# Antibody variants against a Shewanella SirA family protein

An aspartate on one helix of the Shewanella SirA family protein places a negative charge beside a hydrophobic patch, in a site otherwise edged largely by arginines and lysines. The binder is an antibody Fv directed at this surface. All structures and binding effects here are computed, and none is measured experimentally.

Target sequence: MTFIDLTHYRCPLALVKLKMALKQLPSGDVLRVQLKDSGSRQDVPRFLEKANWQYVEIQNDAEILVLSITRGD

Starting design: VH: QVQLVQSGAEVKKPGASVKVSCKASGYTFTDYWIHWVRQAPGQGLEWMGYIKPDNGDTKYHQNFKDRVTMTRDTSISTAYMELSRLRSDDTAVYYCARERDEGSEYSPLYYWGQGTTVTVSS VL: DIVMSQSPSSLSASVGDRVTITCKSSQSIDFMGYGFNVLAWYQQKPGKSPKLLIYWALFTASGVPDRFSGSGSGTDFTLTISSLQPEDFATYYCQQSYSGYTFGQGTKLEIK

Co-folded model of the target and the binder:
Amino acid sequence: MTFIDLTHYRCPLALVKLKMALKQLPSGDVLRVQLKDSGSRQDVPRFLEKANWQYVEIQNDAEILVLSITRGD
Amino acid sequence: QVQLVQSGAEVKKPGASVKVSCKASGYTFTDYWIHWVRQAPGQGLEWMGYIKPDNGDTKYHQNFKDRVTMTRDTSISTAYMELSRLRSDDTAVYYCARERDEGSEYSPLYYWGQGTTVTVSS
Amino acid sequence: DIVMSQSPSSLSASVGDRVTITCKSSQSIDFMGYGFNVLAWYQQKPGKSPKLLIYWALFTASGVPDRFSGSGSGTDFTLTISSLQPEDFATYYCQQSYSGYTFGQGTKLEIK
Repeated sequence: MTFIDLTHYRCPLALVKLKMALKQLPSGDVLRVQLKDSGSRQDVPRFLEKANWQYVEIQNDAEILVLSITRGD
Repeated sequence: QVQLVQSGAEVKKPGASVKVSCKASGYTFTDYWIHWVRQAPGQGLEWMGYIKPDNGDTKYHQNFKDRVTMTRDTSISTAYMELSRLRSDDTAVYYCARERDEGSEYSPLYYWGQGTTVTVSS
Repeated sequence: DIVMSQSPSSLSASVGDRVTITCKSSQSIDFMGYGFNVLAWYQQKPGKSPKLLIYWALFTASGVPDRFSGSGSGTDFTLTISSLQPEDFATYYCQQSYSGYTFGQGTKLEIK
């Protein structure tokens, strides 16, 4: 499992850092990402869906969004 | 609900100044930057600059930096744009707009005021 | 300034038509080369404020109908209306915020 804390970043930089981490993710592995900025919390799930990445919400409250993203190949 | 309400129309003579207000409501005023954009009759949109309400820092487009002053009063959640040494080609609708993304120079402009018509004529 | 050039300047189309409007930037607006282009599209009806339709070239803003979509990358961008409705007559502007803020000159869409 790879972990990335993006809670200190705003888009588009948050999306860039996420894409960099996903590019390095081994097949069948999991990336766990933390997000705080309201723009990032909206845009990251939309990016993942448009790019056909599988993910689940681990935590989603007023303070934080945590996603678990799986590379399926 | 986020709302930006601007001051009313102004008629000015060349050489005068105009100060347009933009009152924000429905969000924490100091968290988001306020942009100013103008539109001359029959023309496109022209970006003038922004102000960061938390500390008052500004960035002005080169075309306006010698004549524009952007300020804010955080106690009443209001931004101001003052344009001095007015010319007839400053006749336009002046909009305030709030960024979509908190504190980002890359953000699109999601919330817009209703516009303030400024007419400069002899 | 990054210059934004729109094409066409105006067009007429019928209800139900697929409409495309293009926008070209004078340099790449792809943030760090990762496919996140700092490009927005706005709709403006006569006497009204602009309305955000699309941001970062591809993302539909909240409350915008599904018939609106954005595409493109680097310097070449397109706004598409898949099935034109009567309420879509307006002027459309692209805008970059990669370096400062600049708008295209606008495209006026008229309904036949």

Numbering is sequential along each chain and follows no antibody scheme. Binder residues are labelled heavy or light, and unlabelled residues belong to the target. At the start, heavy R100 and light Y55, light W56 and light F59 surround the aspartate, D43, while CDR-L1 covers the patch around P12, L15 and V16. Each candidate is made from the best design so far, the template, and compared with it.

(1) Heavy R100→N/light Y55→D is predicted to be harmful. In the template, the arginine forms a salt bridge with D43, and the framework tyrosine hydrogen-bonds to D43 and R46. The candidate cannot be placed reliably, but removing a positive partner of D43 while adding a nearby acid is a plausible cause.

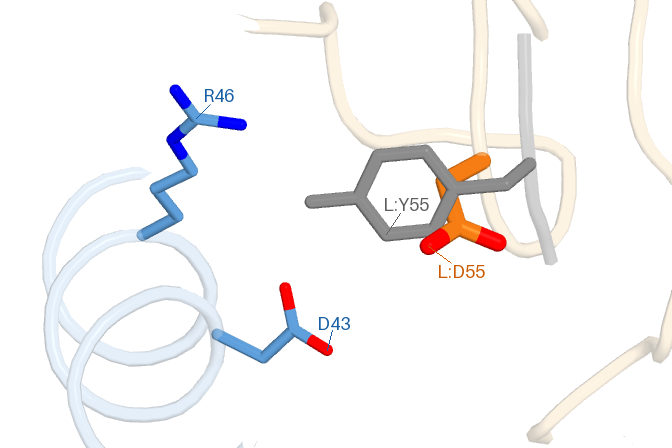
Light Y55→D is shown with D43 and R46, with the old side chain gray, the new one orange and target residues blue. Only one of the repeated predictions is pictured each time, with dashes for its possible hydrogen bonds; some don't hold up in repeat predictions, and the text doesn't count them.

(2) Heavy G103→Y/light F59→T scores far below the template. The CDR-H3 glycine only grazes R10, whereas the CDR-L2 phenylalanine lies against D43, R46 and F47. With no dependable model of the complex, lost ring packing and crowding by the new tyrosine both remain possible.

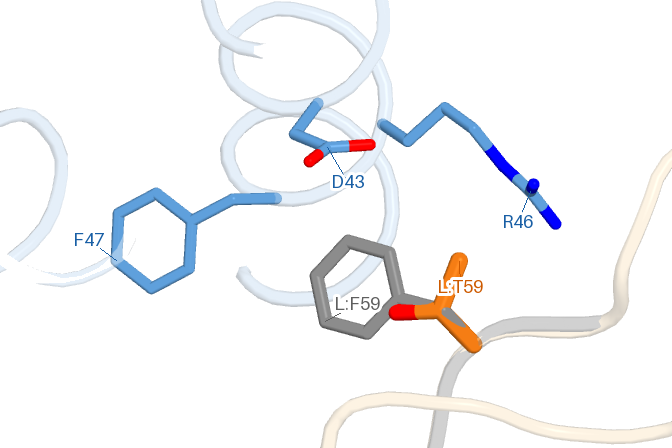
Light F59→T is overlaid on the template's pose beside D43, R46 and F47.

(3) Heavy R100→D/light Y34→F is expected to hurt badly, and its binding geometry is uncertain. Phenylalanine could in principle keep the tyrosine's packing on V16 and M20 and its backbone hydrogen bond to K19. The charge reversal facing D43 is therefore the likelier problem.

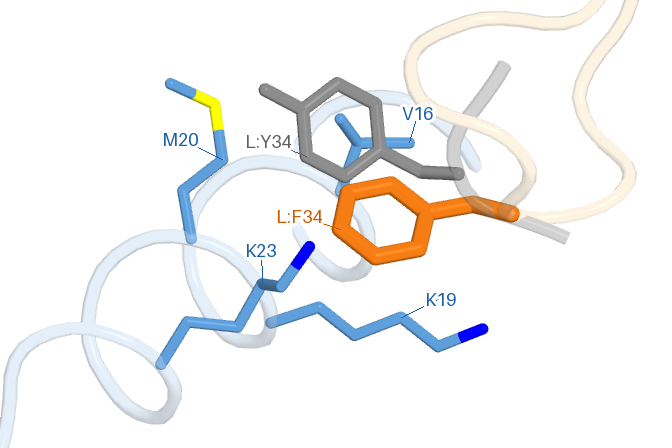
Light Y34→F is shown with V16, K19, M20 and K23.

(4) Light Y34→Q/light F36→V is predicted to be helpful and becomes the template. Glutamine keeps the tyrosine's contacts with V16, K19 and M20 and adds a hydrogen bond to K23. Valine still meets L15 and V16, exchanging K19 and F47 for P12. CDR-H3 also gains contacts: heavy D101 rests on C11, heavy E102 hydrogen-bonds to S38, and heavy S104 to the C11 backbone, although light F59 leaves R46. Smaller CDR-L1 side chains may let the Fv settle differently, but neither mutation is tested alone.

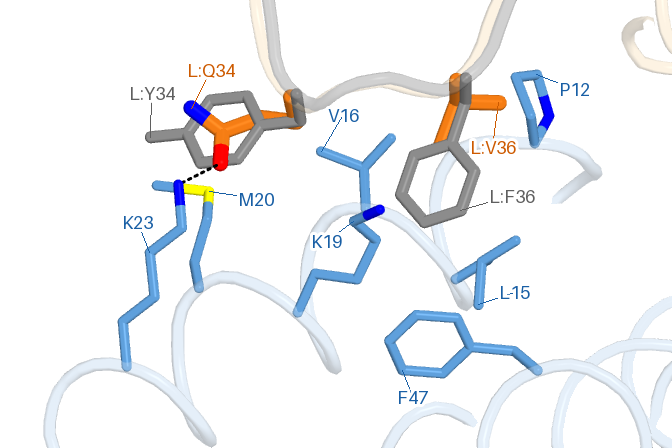
Light Y34→Q/light F36→V is shown with P12, L15, V16, K19, M20, K23 and F47.

(5) Heavy R100→H/light T60→Q is predicted to be very damaging. The original residues supply the D43 salt bridge and a backbone hydrogen bond to R46, respectively. No trustworthy pose emerges, though histidine, being shorter and mostly neutral, is probably a poor substitute for arginine.

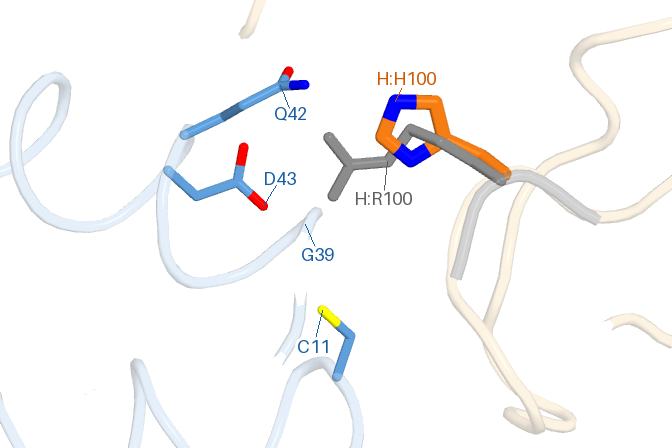
Heavy R100→H is overlaid on the template's pose near C11, G39, Q42 and D43.

(6) Heavy D101→Y/heavy E102→P scores below the template. Two acids near D37 disappear, tyrosine contacts C11 and G39 and hydrogen-bonds to D43, and proline retains the backbone bond to R10. However, the hydrogen bonds to S38 and from heavy S104 to C11 are lost, and heavy R100 comes close to the like-charged R46. These costs may outweigh the relief of acid repulsion.

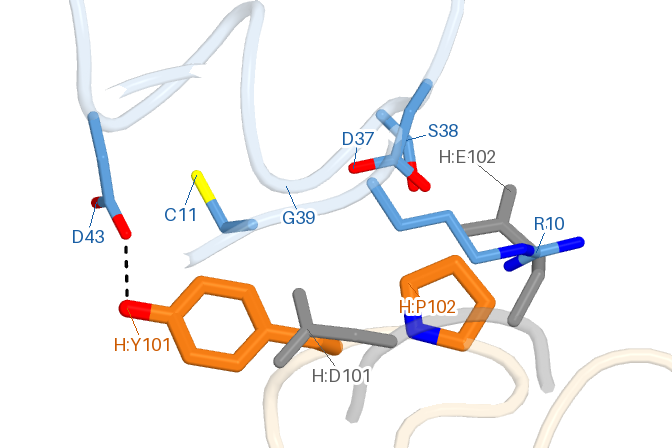
Heavy D101→Y/heavy E102→P is shown with R10, C11, D37, S38, G39 and D43.

(7) Heavy R100→L/light F59→Y is expected to hurt severely. Leucine cannot form the salt bridge to D43, and tyrosine adds a hydroxyl to a ring lying against L15, D43 and F47. Either could be responsible, as the new contacts cannot be modelled with confidence.

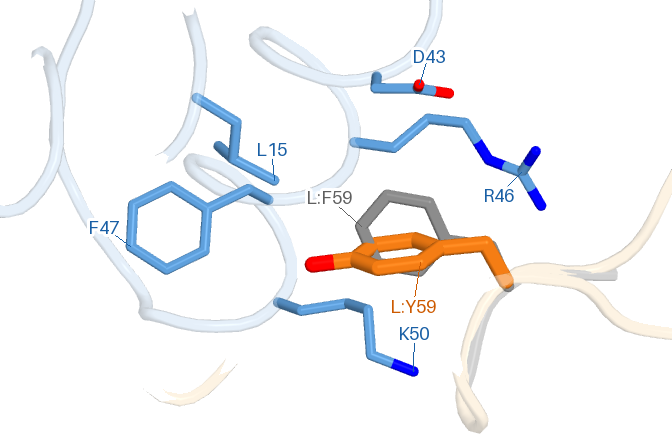
Light F59→Y is overlaid on the template's pose among L15, D43, R46, F47 and K50.

(8) Heavy G103→N/light L58→D is predicted to be advantageous, and both mutations are carried forward. Where leucine hardly reaches K50, aspartate forms a salt bridge and a backbone hydrogen bond with it. Asparagine, like glycine, only brushes R10. Heavy E102 trades its S38 bond for a salt bridge with R10, light F59 regains R46, and heavy D101 leaves C11. The new charge pairs are a reasonable explanation, though each mutation's share is unknown.

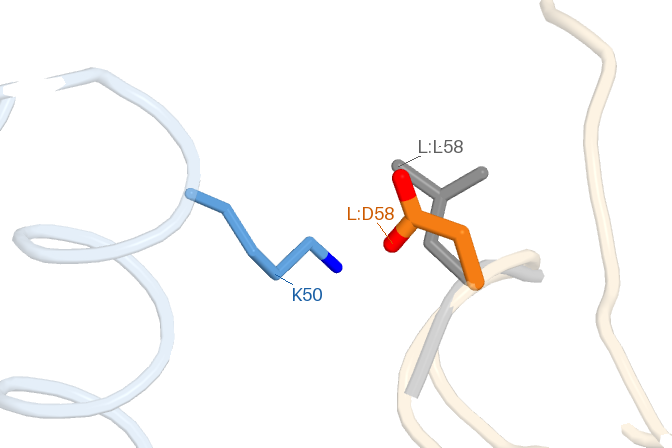
Light L58→D is shown beside K50.

(9) Light F31→L/light W56→F scores above the template and replaces it. Leucine keeps P12 and V16 but releases L13, which heavy Y106 now covers. Phenylalanine holds C11 and P12 without the tryptophan's hydrogen bond to D43. Heavy D101 returns to C11 and is no longer close to D37, while heavy E102 loses contacts with R10. Smaller hydrophobic groups appear sufficient around P12 and may leave CDR-H3 more room.

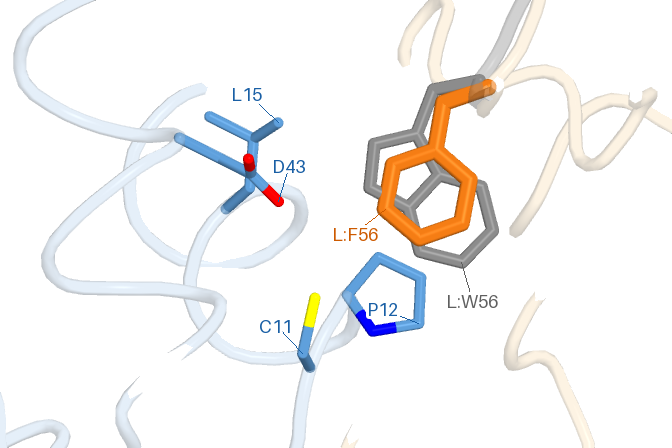
Light W56→F is shown with C11, P12, L15 and D43.

(10) Light Y55→R/light F56→N is predicted to be strongly harmful. The new arginine bonds to Q42 and pairs with D43, but the tyrosine's bond to R46 goes, as does the heavy R100 salt bridge. Asparagine scarcely reaches C11 and P12, and heavy D101 and heavy S104 also lose C11. The candidate seems to exchange one D43 partner for another while sacrificing packing.

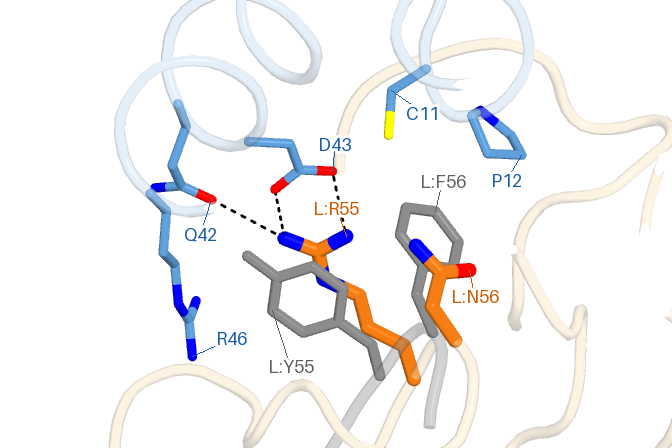
Light Y55→R/light F56→N is shown with C11, P12, Q42, D43 and R46.

(11) Heavy S104→R/light F56→K scores far below the template and yields no reliable complex. Serine's hydrogen bond to the C11 backbone and phenylalanine's packing on C11 and P12 are both at stake. Long cationic side chains probably suit this nonpolar stretch beside R10 poorly.

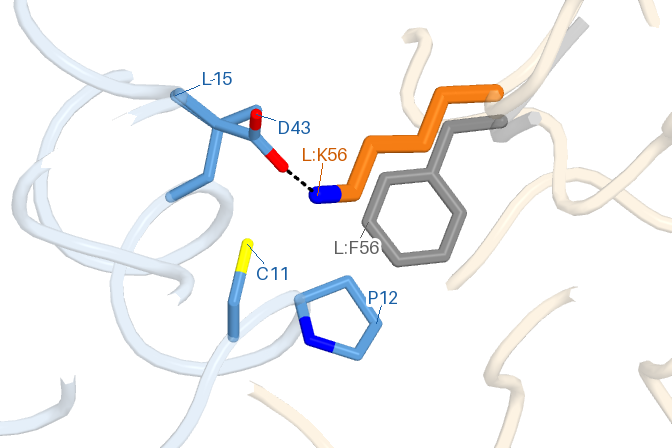
Light F56→K is shown with C11, P12, L15 and D43.

(12) Heavy D101→I/light G35→K is expected to hurt greatly. Isoleucine preserves the contact with C11, and lysine makes a backbone hydrogen bond to K19, which glycine only skims. Light D58 loses its salt bridge to K50, and extra positive charge near K19 may be unfavorable, but the contacts do not fully explain so large a drop.

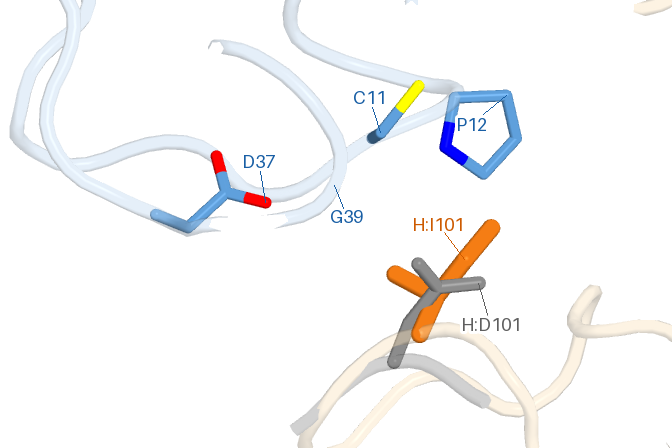
Heavy D101→I is shown with C11, P12, D37 and G39.

(13) Heavy E102→P/light F59→Y is predicted to be highly damaging. Proline removes an acid near D37, along with the hydrogen bond that glutamate makes to S38 in this template. Tyrosine stays on D43 and R46 but loses L15, suggesting that a hydroxyl fits this partly hydrophobic spot poorly.

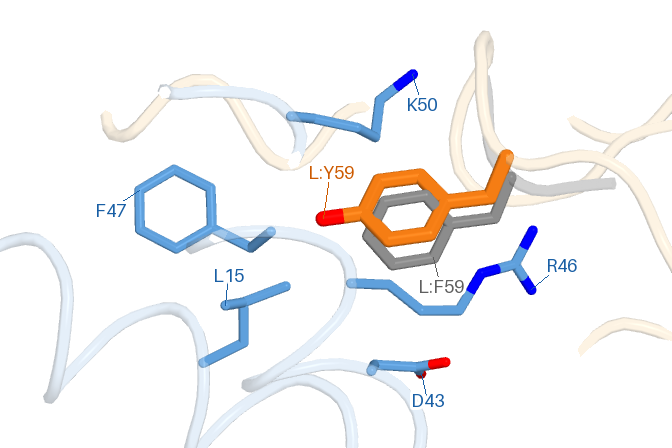
Light F59→Y is shown with L15, D43, R46, F47 and K50.

(14) Light L31→I/light D58→Y is predicted to be tolerated, scoring about level with the template, which is retained. Isoleucine keeps V16 but loses P12, and tyrosine lies against K50 in place of the salt bridge and backbone bond. Light M32 gains M20, while heavy D101 nears D37. New packing may offset the lost interactions.

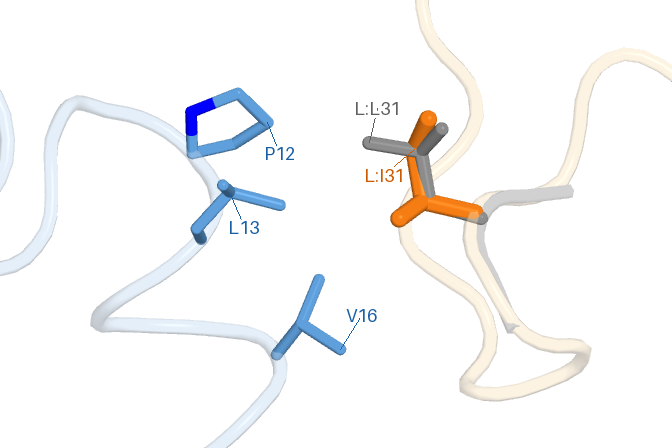
Light L31→I is shown with P12, L13 and V16.

(15) Light L31→V/light F59→V scores far below the template. The first valine loses P12, as isoleucine does in candidate 14, so suspicion falls on the second, which keeps R46 but no longer reaches L15 or D43. Its neighbors loosen too: light Y55 stops packing against D43, and light D58 and light T60 lose their backbone bonds to K50 and R46.

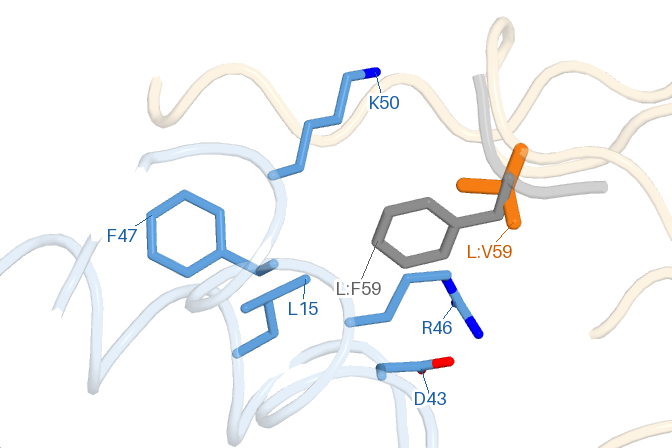
Light F59→V is shown with L15, D43, R46, F47 and K50.

(16) Heavy E102→P/light M32→G is expected to hurt. Proline again forfeits the S38 hydrogen bond, glycine gives up the methionine's contact with V16, and heavy Y106 leaves L13. Thinner coverage of the hydrophobic patch may add to the cost of constraining CDR-H3.

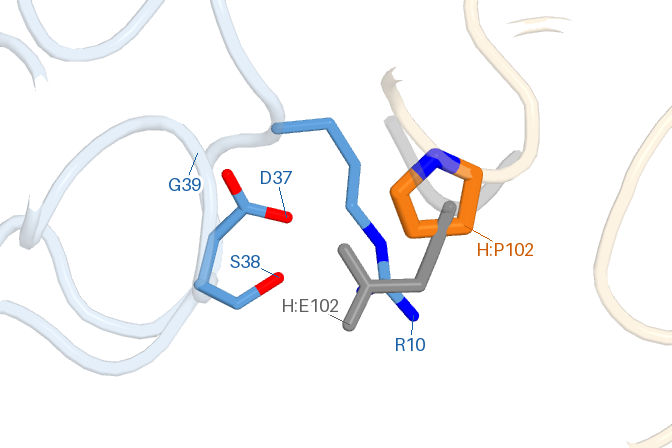
Heavy E102→P is shown with R10, D37, S38 and G39.

(17) Heavy S104→H/light V38→W is predicted to be very harmful. In the template, serine bonds to the C11 backbone and valine sits at the edge of P12. The candidate's placement is unresolved, so crowding of this target loop by the larger rings is only an inference.

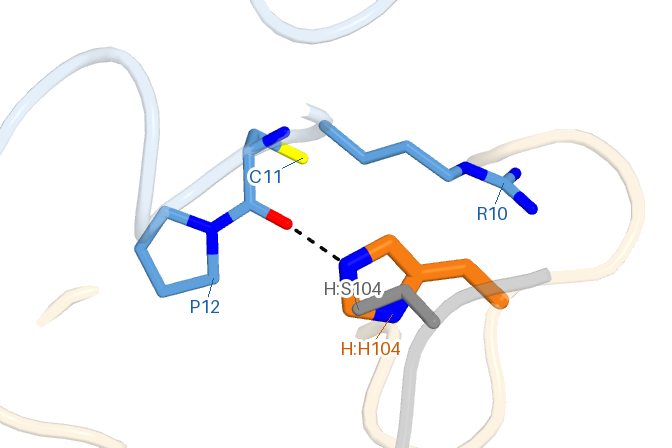
Heavy S104→H is shown with R10, C11 and P12.

The best design overall is candidate 9, which scores far above the start in these predictions. It carries heavy G103→N/light F31→L/light Y34→Q/light F36→V/light W56→F/light L58→D, and its interface is modelled with confidence.

Final design: VH: QVQLVQSGAEVKKPGASVKVSCKASGYTFTDYWIHWVRQAPGQGLEWMGYIKPDNGDTKYHQNFKDRVTMTRDTSISTAYMELSRLRSDDTAVYYCARERDENSEYSPLYYWGQGTTVTVSS VL: DIVMSQSPSSLSASVGDRVTITCKSSQSIDLMGQGVNVLAWYQQKPGKSPKLLIYFADFTASGVPDRFSGSGSGTDFTLTISSLQPEDFATYYCQQSYSGYTFGQGTKLEIK

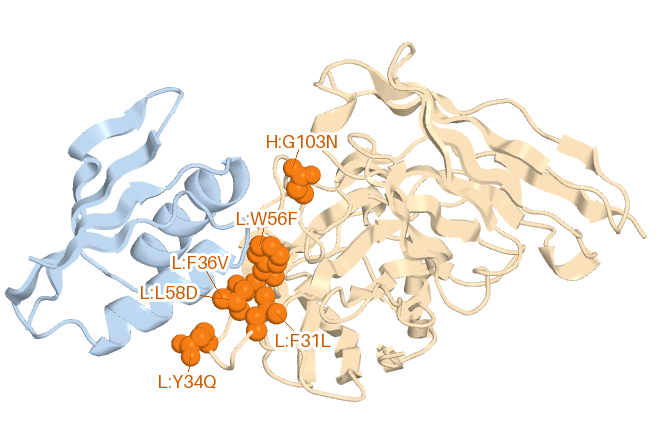
The final complex is shown with the target pale blue, the binder pale orange and side chains that differ from the start as orange spheres.

The predictions favor a binder that surrounds D43 with an arginine at heavy 100, a hydrogen-bonding tyrosine at light 55 and a phenylalanine at light 59 that also reaches L15 and R46. Around C11, P12 and V16, they favor moderately sized hydrophobic residues (light L31, light M32, light V36 and light F56) and a small polar serine at heavy 104. At the basic rim, glutamine at light 34 suits K23, and K50 accepts either aspartate or tyrosine at light 58.

The predictions disfavor replacing heavy R100 or light F59, putting polar or charged residues at light 56, adding bulk at heavy 101 or heavy 104, and placing proline at heavy 102, even though it removes an acid near D37. Because every candidate carries two mutations, these preferences are inferred from paired changes and their modelled contacts.